Side-chain swaps in a minibinder against a Bacillota RNA 2',3'-cyclic phosphodiesterase

Target, RNA 2',3'-cyclic phosphodiesterase: MRLFVAAVPGEELLAALVQAQEDLRRLGGRGNFSARENLHLTLAFLGETDRPDGARRALSRLTGSPLALWAEGLGRFRRPEGDLCWAGIRPSPPLEAVARRLAGLLGEEGFSLEERPFRPHLTLARRLSLPGGWTPRLEALLPPTPWRVERLDLMESTRREGRLRYRSLQSFPLAEG

Starting minibinder: KPPLTEEEYEELITFLYKLYKKLKKKLSKKEKEEFFGIIDYFEDLYQEYFGEPFDMDAYLARQ

In silico complex, binder last:
Amino acid sequence: MRLFVAAVPGEELLAALVQAQEDLRRLGGRGNFSARENLHLTLAFLGETDRPDGARRALSRLTGSPLALWAEGLGRFRRPEGDLCWAGIRPSPPLEAVARRLAGLLGEEGFSLEERPFRPHLTLARRLSLPGGWTPRLEALLPPTPWRVERLDLMESTRREGRLRYRSLQSFPLAEG
Amino acid sequence: KPPLTEEEYEELITFLYKLYKKLKKKLSKKEKEEFFGIIDYFEDLYQEYFGEPFDMDAYLARQ
């Protein structure tokens, strides 16, 4: 099983992300836009594993409060065949702390995770091409959007009919202590 | 653990784009889609393992 831990956008953020994708299309943007149901923020990637119960135990032990996040701004990295486009998250020390605690709990269950700076983002499109090219003004297509993260999901990445699909195996509330 | 190092993924993804550039005029529409399926697979692995999207321009500037 290919597993990861993610925060799934609430309805307000989801609507803003979909609107940003629609605005890019309206500007003549073409590419492979992420499906609405696939939009997510990854907190930890477990890779291929046959141990979903270890991940469930780690997530069951994760304590904390719901996170008050802000999504804001589009970014891109260039590719020869069109841009990789993503949505940004304002820096959040509470989110970083949750990610660190989750990594520690997963390590106690035997998962080996990379020690990396956490750069939260949500992928919106691949191979994005725009008739006028990318300009900094496009960053504003995602205005500051509040996002309350009340749960994390253990997700499975699967391939169905040649398409990448993400499925929640279990949802874990961020319970207040 | 990732099966490759971060640099090995960067090299692989960059190589795949170079290969596509050499082959694209000889590929059918279906073959182009399959090629991008492979590229997307490794790009997704990069950002999942290393916590951010691959910044190819920064990588090329360091070469």

All structures were modelled, and all effects on binding were predicted from those models rather than measured.

The first candidate, P2->Q/Y17->W, ranked lower than the starting design, which remained the current lead. Q2 added a hydrogen bond to target E114, and W17, in helix 1, reached beyond target R79 and P80 to E81 and R127. However, binder K1 lost its backbone hydrogen bond to target S112, possibly because proline had been steadying the N terminus.

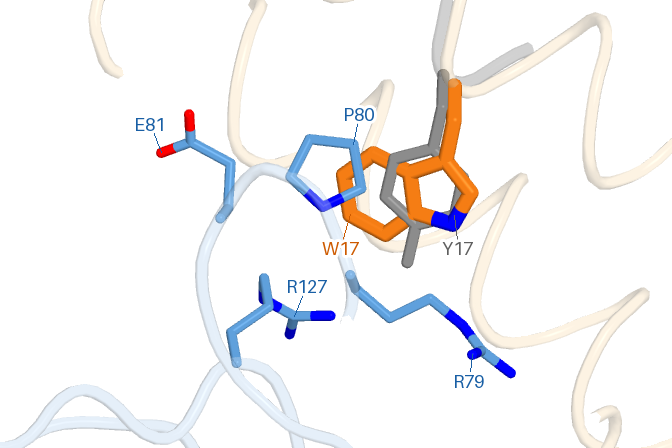
Y17->W beside target R79, P80, E81 and R127, with the old side chain in gray, the new one in orange and target residues in blue. Only one of the repeated predictions is pictured each time, with dashes for its possible hydrogen bonds; the text counts only contacts that most of the models share.

D55->W was predicted to impair binding. In the loop before helix 3, tryptophan lay against target F77 as aspartate had, while binder D40 loosened its contact with target R126. Aspartate may have contributed by capping helix 3 or complementing nearby target arginines, neither of which tryptophan does well.

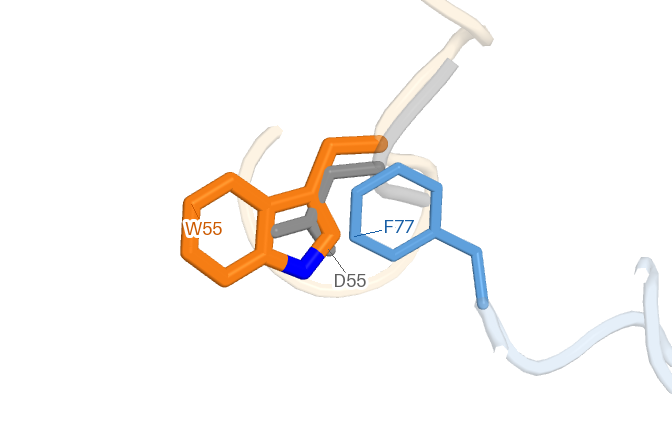
D55->W next to target F77.

E6->Q/Y41->E was predicted to improve binding and became the current lead. In helix 2, Y41 had only grazed target R2, whereas E41 formed salt bridges with both R2 and R159. Q6 gave up the helix 1 salt bridge to target R116, but the backbone of binder Y49 now hydrogen-bonded to that arginine. The new charge pairing was the likelier source of the gain, although neither swap was tested alone.

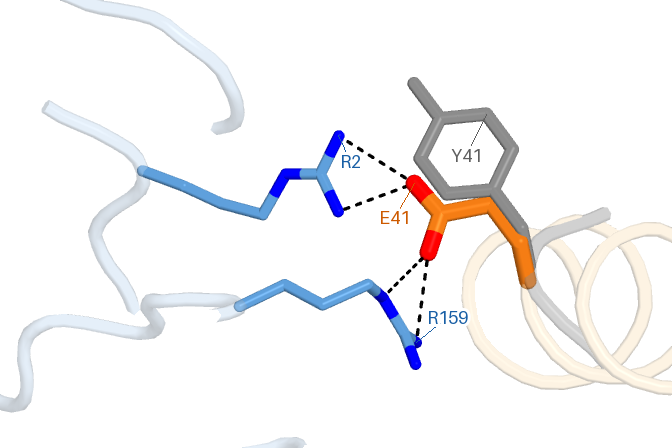
Y41->E with target R2 and R159.

E41->R/D55->E was predicted to be strongly deleterious. The salt bridges to target R2 and R159 disappeared, as expected with a positive side chain facing arginines. E55 retained its charge and its contact with target F77, so charge reversal at 41 was the more obvious suspect, but both swaps may have contributed.

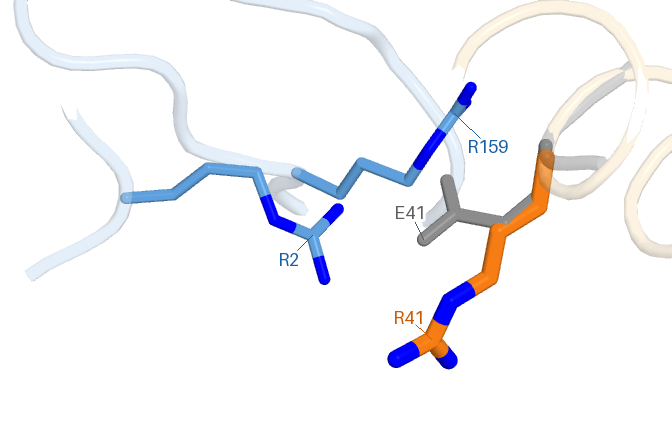
E41->R with target R2 and R159.

E48->S/E52->R was predicted to be neutral, and the current lead was retained. S48, in helix 2, still touched target F45 but lost the hydrogen bonds to H40 and T42. In the following loop, R52 replaced a salt bridge to target R119 with a close approach of like charges. Either these polar contacts mattered little or the swaps offset each other.

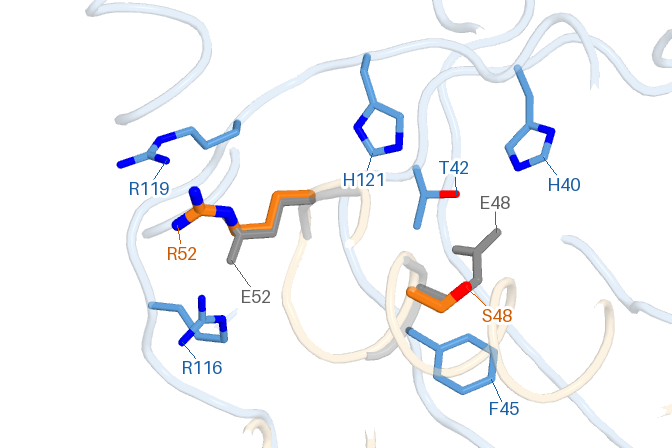
E48->S/E52->R among target H40, T42, F45, R116, R119 and H121.

With F54->E, the binder was predicted to bind much more weakly. F54 had rested against target R79 and hydrogen-bonded to it through the backbone, but the variant could not be placed reliably on the target. A nearby arginine was therefore not enough to favor an acid, and this loop position may need a hydrophobic side chain to hold its shape.

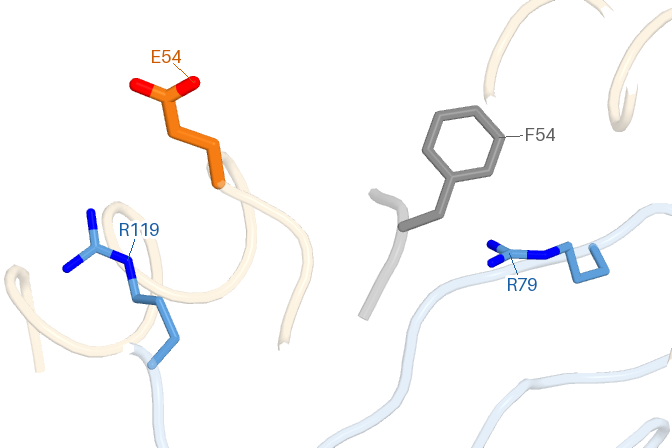
F54->E near target R79 and R119, with the variant superimposed on the earlier design's pose.

F54->W/D55->G ranked lower than the current lead. W54 preserved the backbone hydrogen bond to target R79 but leaned on P80 instead, and G55 left target F77. Binder K24 and Q47 also lost their bonds to target E81 and T123, respectively. A bulkier ring and a more flexible neighbor could each have unsettled the loop.

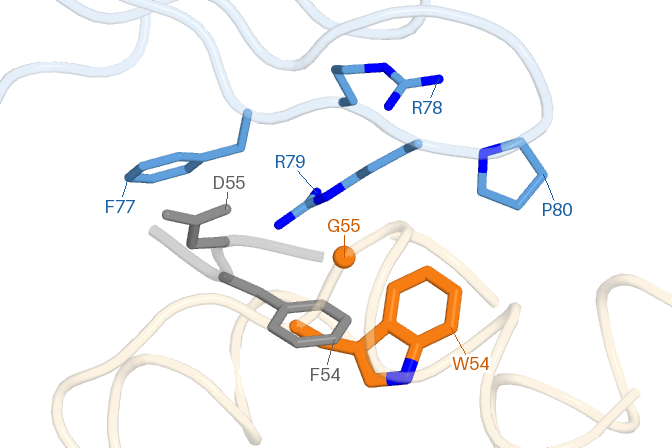
F54->W/D55->G beside target F77, R78, R79 and P80.

K1->G/G51->A left predicted binding essentially unchanged and was not adopted. Both loop positions kept their backbone-to-backbone hydrogen bonds, residue 1 with target S112 and residue 51 with target R119. Such bonds need no particular side chain, which may explain the tolerance. The new methyl group of A51 touched target F118 without evident benefit.

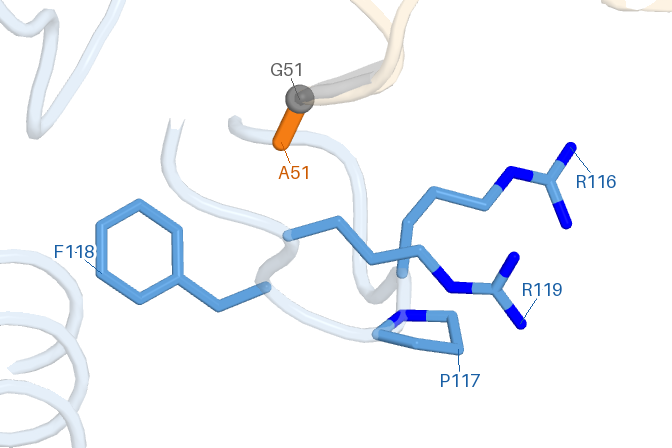
G51->A alongside target R116, P117, F118 and R119.

F50->L was likewise predicted to be neutral and was set aside. At the end of helix 2, leucine lost the ring's contact with target E114 and only brushed R116 and P117, while binder Y49 lost its backbone bond to target R116. An aromatic ring appeared dispensable here.

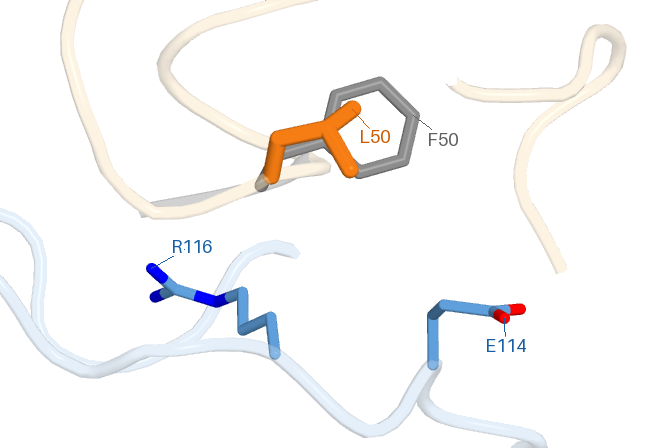
F50->L near target E114 and R116.

The candidate K1->H/F36->D was less likely to bind, by the model. H1 reproduced the lysine's contacts with target S112. D36, in helix 2, gained a salt bridge to target R127 but no longer covered E81, and binder Y17 also left that glutamate. The phenyl ring may have been worth more than the added ion pair, especially as aspartate suits helices poorly.

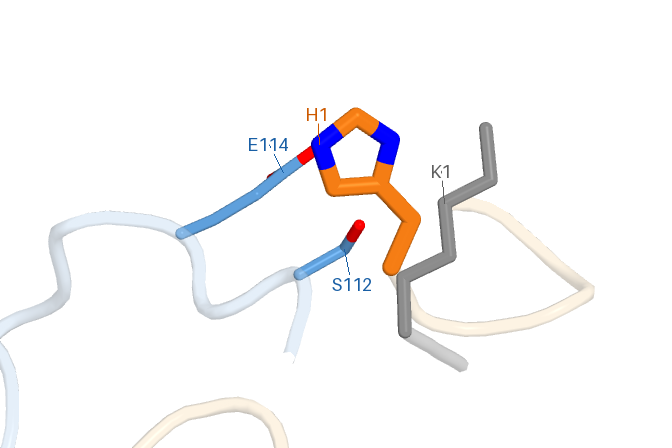
K1->H with target S112 and E114.

E43->D/D55->A was predicted to impair binding severely. The shorter D43, in helix 2, still formed a salt bridge with target R79 but no longer lay along it, and A55 stayed against target F77. These modest changes did not readily explain so large an effect, which could have involved weaker helix formation or capping.

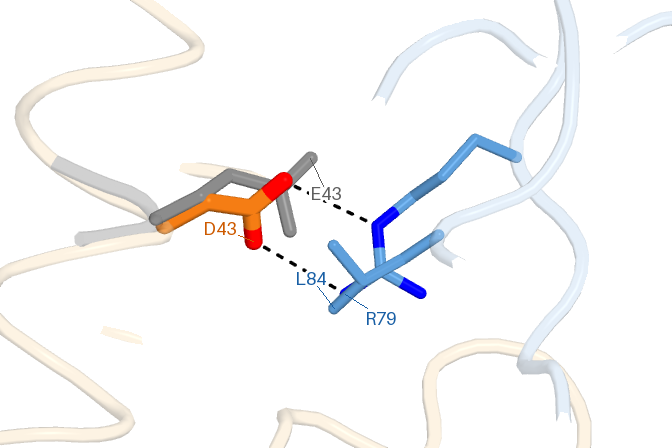
E43->D with target R79 and L84.

D44->Y/D55->I ranked far lower. On helix 2, Y44 traded a salt bridge with target R126 for contact with target F45, and I55 had no persistent partner. Removing two acids from a binder facing an arginine-rich surface plausibly weakened the attraction, though their separate costs were unresolved.

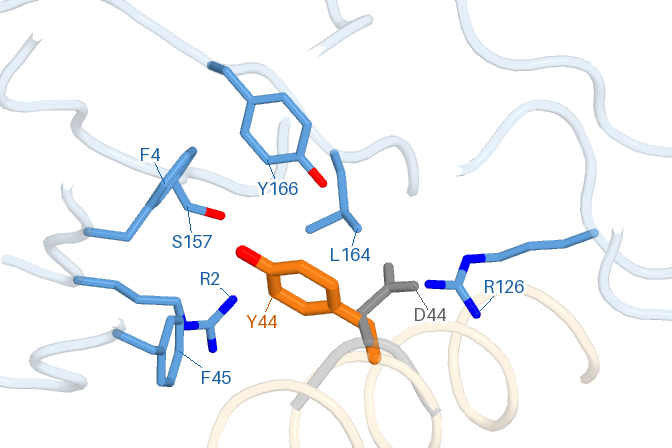
D44->Y among target R2, F4, F45, R126, S157, L164 and Y166.

Y20->F/F54->L was predicted to bind more tightly and was carried forward as the current lead. F20, in helix 1, met target E81 as tyrosine had, suggesting that the hydroxyl was unnecessary. L54 kept the backbone bond to target R79 despite losing the ring's contact, and binder P53 regained contact with target L84. A smaller hydrophobic residue may have let the loop seat better, but the credit could not be divided between the swaps.

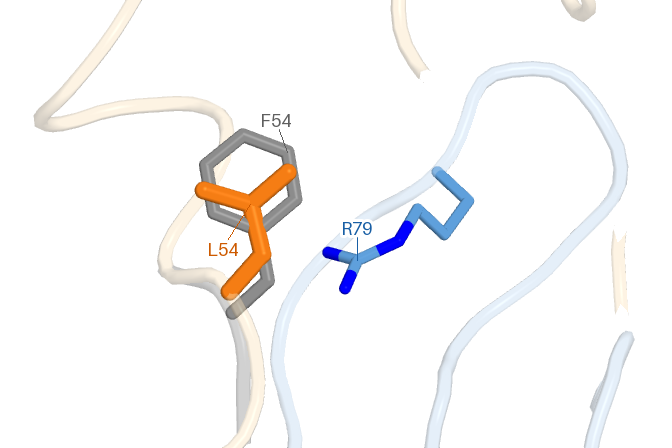
F54->L next to target R79.

P53->V/L54->E was predicted to be highly deleterious. P53 had nestled among target F77, L84, W86 and H121, whereas V53 lay against R119, and E54 lost the backbone bond to target R79. The binder shifted as a whole, pulling its Y17 away from target R79 and P80. Together with the earlier glutamate at 54, this suggested that the loop helped fix the binding orientation.

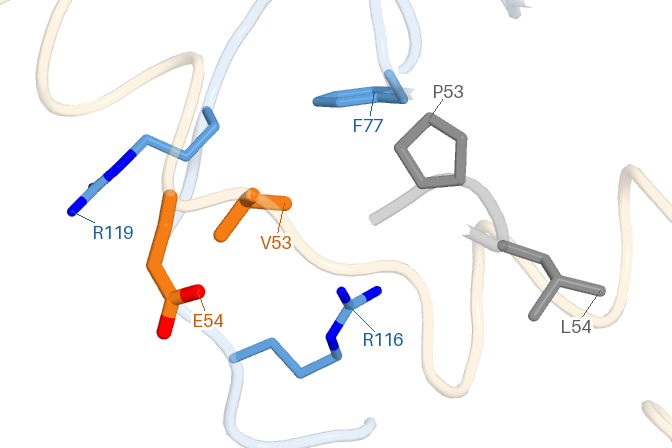
P53->V/L54->E near target F77, R116 and R119, with the old binder superimposed on the new pose.

By the model, Y49->D/P53->L was much less likely to bind. L53 reached the same target residues as proline. D49, in helix 2, lost both the ring's contact with target F45 and the backbone bond to R116, and binder E41 lost its salt bridges to target R2 and R159. The missing tyrosine was a plausible cause, although leucine also lacked proline's rigidity.

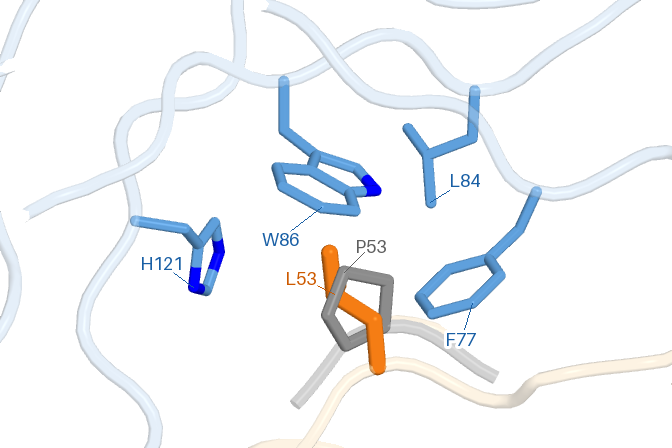
P53->L among target F77, L84, W86 and H121.

E48->F/P53->W was predicted to bind more weakly. F48 exchanged a hydrogen bond to target T42 for contact with R2. W53 hydrogen-bonded to target H121 but lost W86. Meanwhile, binder Y49 left target F45 and binder Q47 lost its bond to target T123, suggesting that the larger rings had displaced their neighbors.

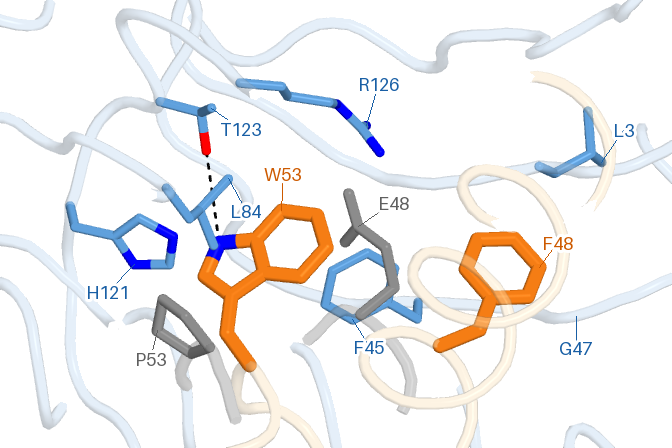
E48->F/P53->W amid target L3, F45, G47, L84, H121, T123 and R126.

E48->G was predicted to be beneficial and gave a new current lead. Glycine gave up the hydrogen bond to target T42 and scarcely reached F45. Farther along helix 2, however, binder E34 gained a salt bridge to target R159 and a hydrogen bond to the G162 backbone, and binder D40 met target L164. Removing the side chain may have allowed the helix to settle differently, since the local contacts did not account for the gain.

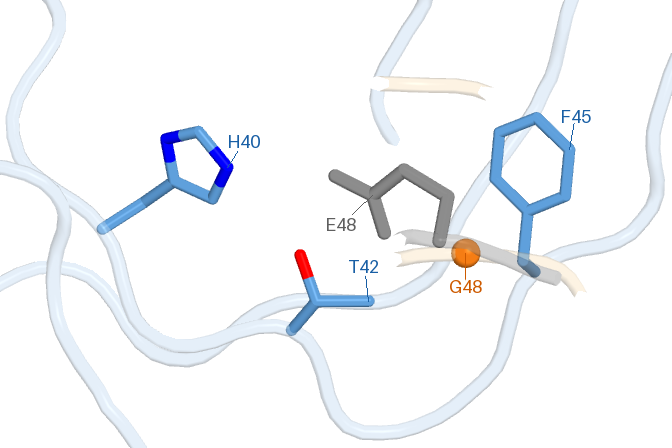
E48->G with target H40, T42 and F45.

D44->W/D55->I ranked far below the current lead. W44 spread across target R2, F4, F45, S157, L164 and Y166, but forfeited the aspartate's salt bridge to R126 and hydrogen bond to Y166. I55 touched target F77, and binder E34 lost its new bonds. The broader contact evidently did not compensate, but because both aromatic swaps at 44 came with D55->I, the cost at 44 alone remained unknown.

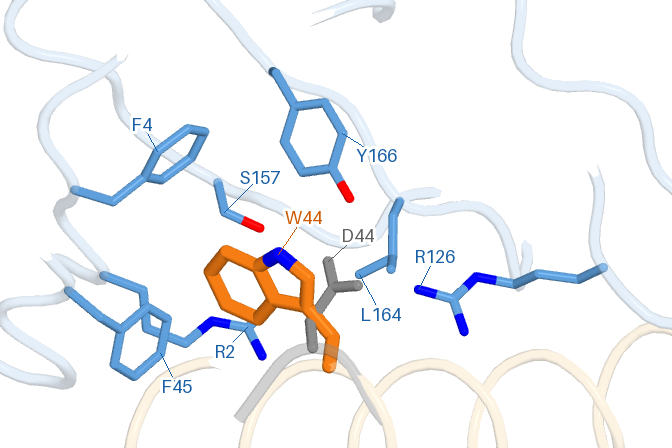
D44->W among target R2, F4, F45, R126, S157, L164 and Y166.

The best design overall carried E6->Q/Y20->F/Y41->E/E48->G/F54->L. It ranked far higher than the starting design, and its interface was modelled with confidence.

Final minibinder: KPPLTQEEYEELITFLYKLFKKLKKKLSKKEKEEFFGIIDEFEDLYQGYFGEPLDMDAYLARQ

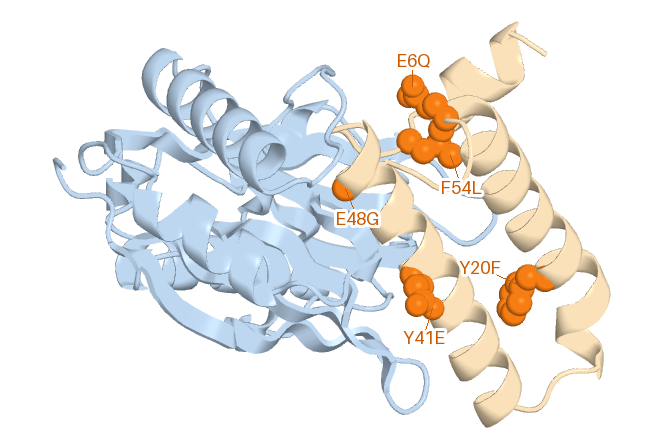
The final complex, with the target in pale blue, the binder in pale orange and side chains that differ from the start as orange spheres.

Overall, the predictions favored an acidic face on helix 2 to meet the target's arginines. Binder E41 paired with target R2 and R159, E34 with R159, D40 with R126 and R127, E43 with R79, and D44 with R126. Beyond the helix, binder D57 paired with target R78. Aromatic residues at binder positions 17, 20 and 36 lay around target E81, and binder Y49 covered target F45.

In the binder loop, the predictions favored proline at 53 against target F77 and H121, a medium-sized hydrophobic residue at 54 with its backbone bonded to target R79, and aspartate at 55. Every candidate that replaced P53 or D55 ranked lower, although only D55->W tested either position alone. Glycine was preferred at 48, and the swaps at 50 and 51 were tolerated. The changes to avoid were an acid at 54 and, on the evidence of paired swaps, a positive charge at 41, loss of the ring at 36 or 49, and bulky aromatics at 44, 48 or 53, even where they added contacts.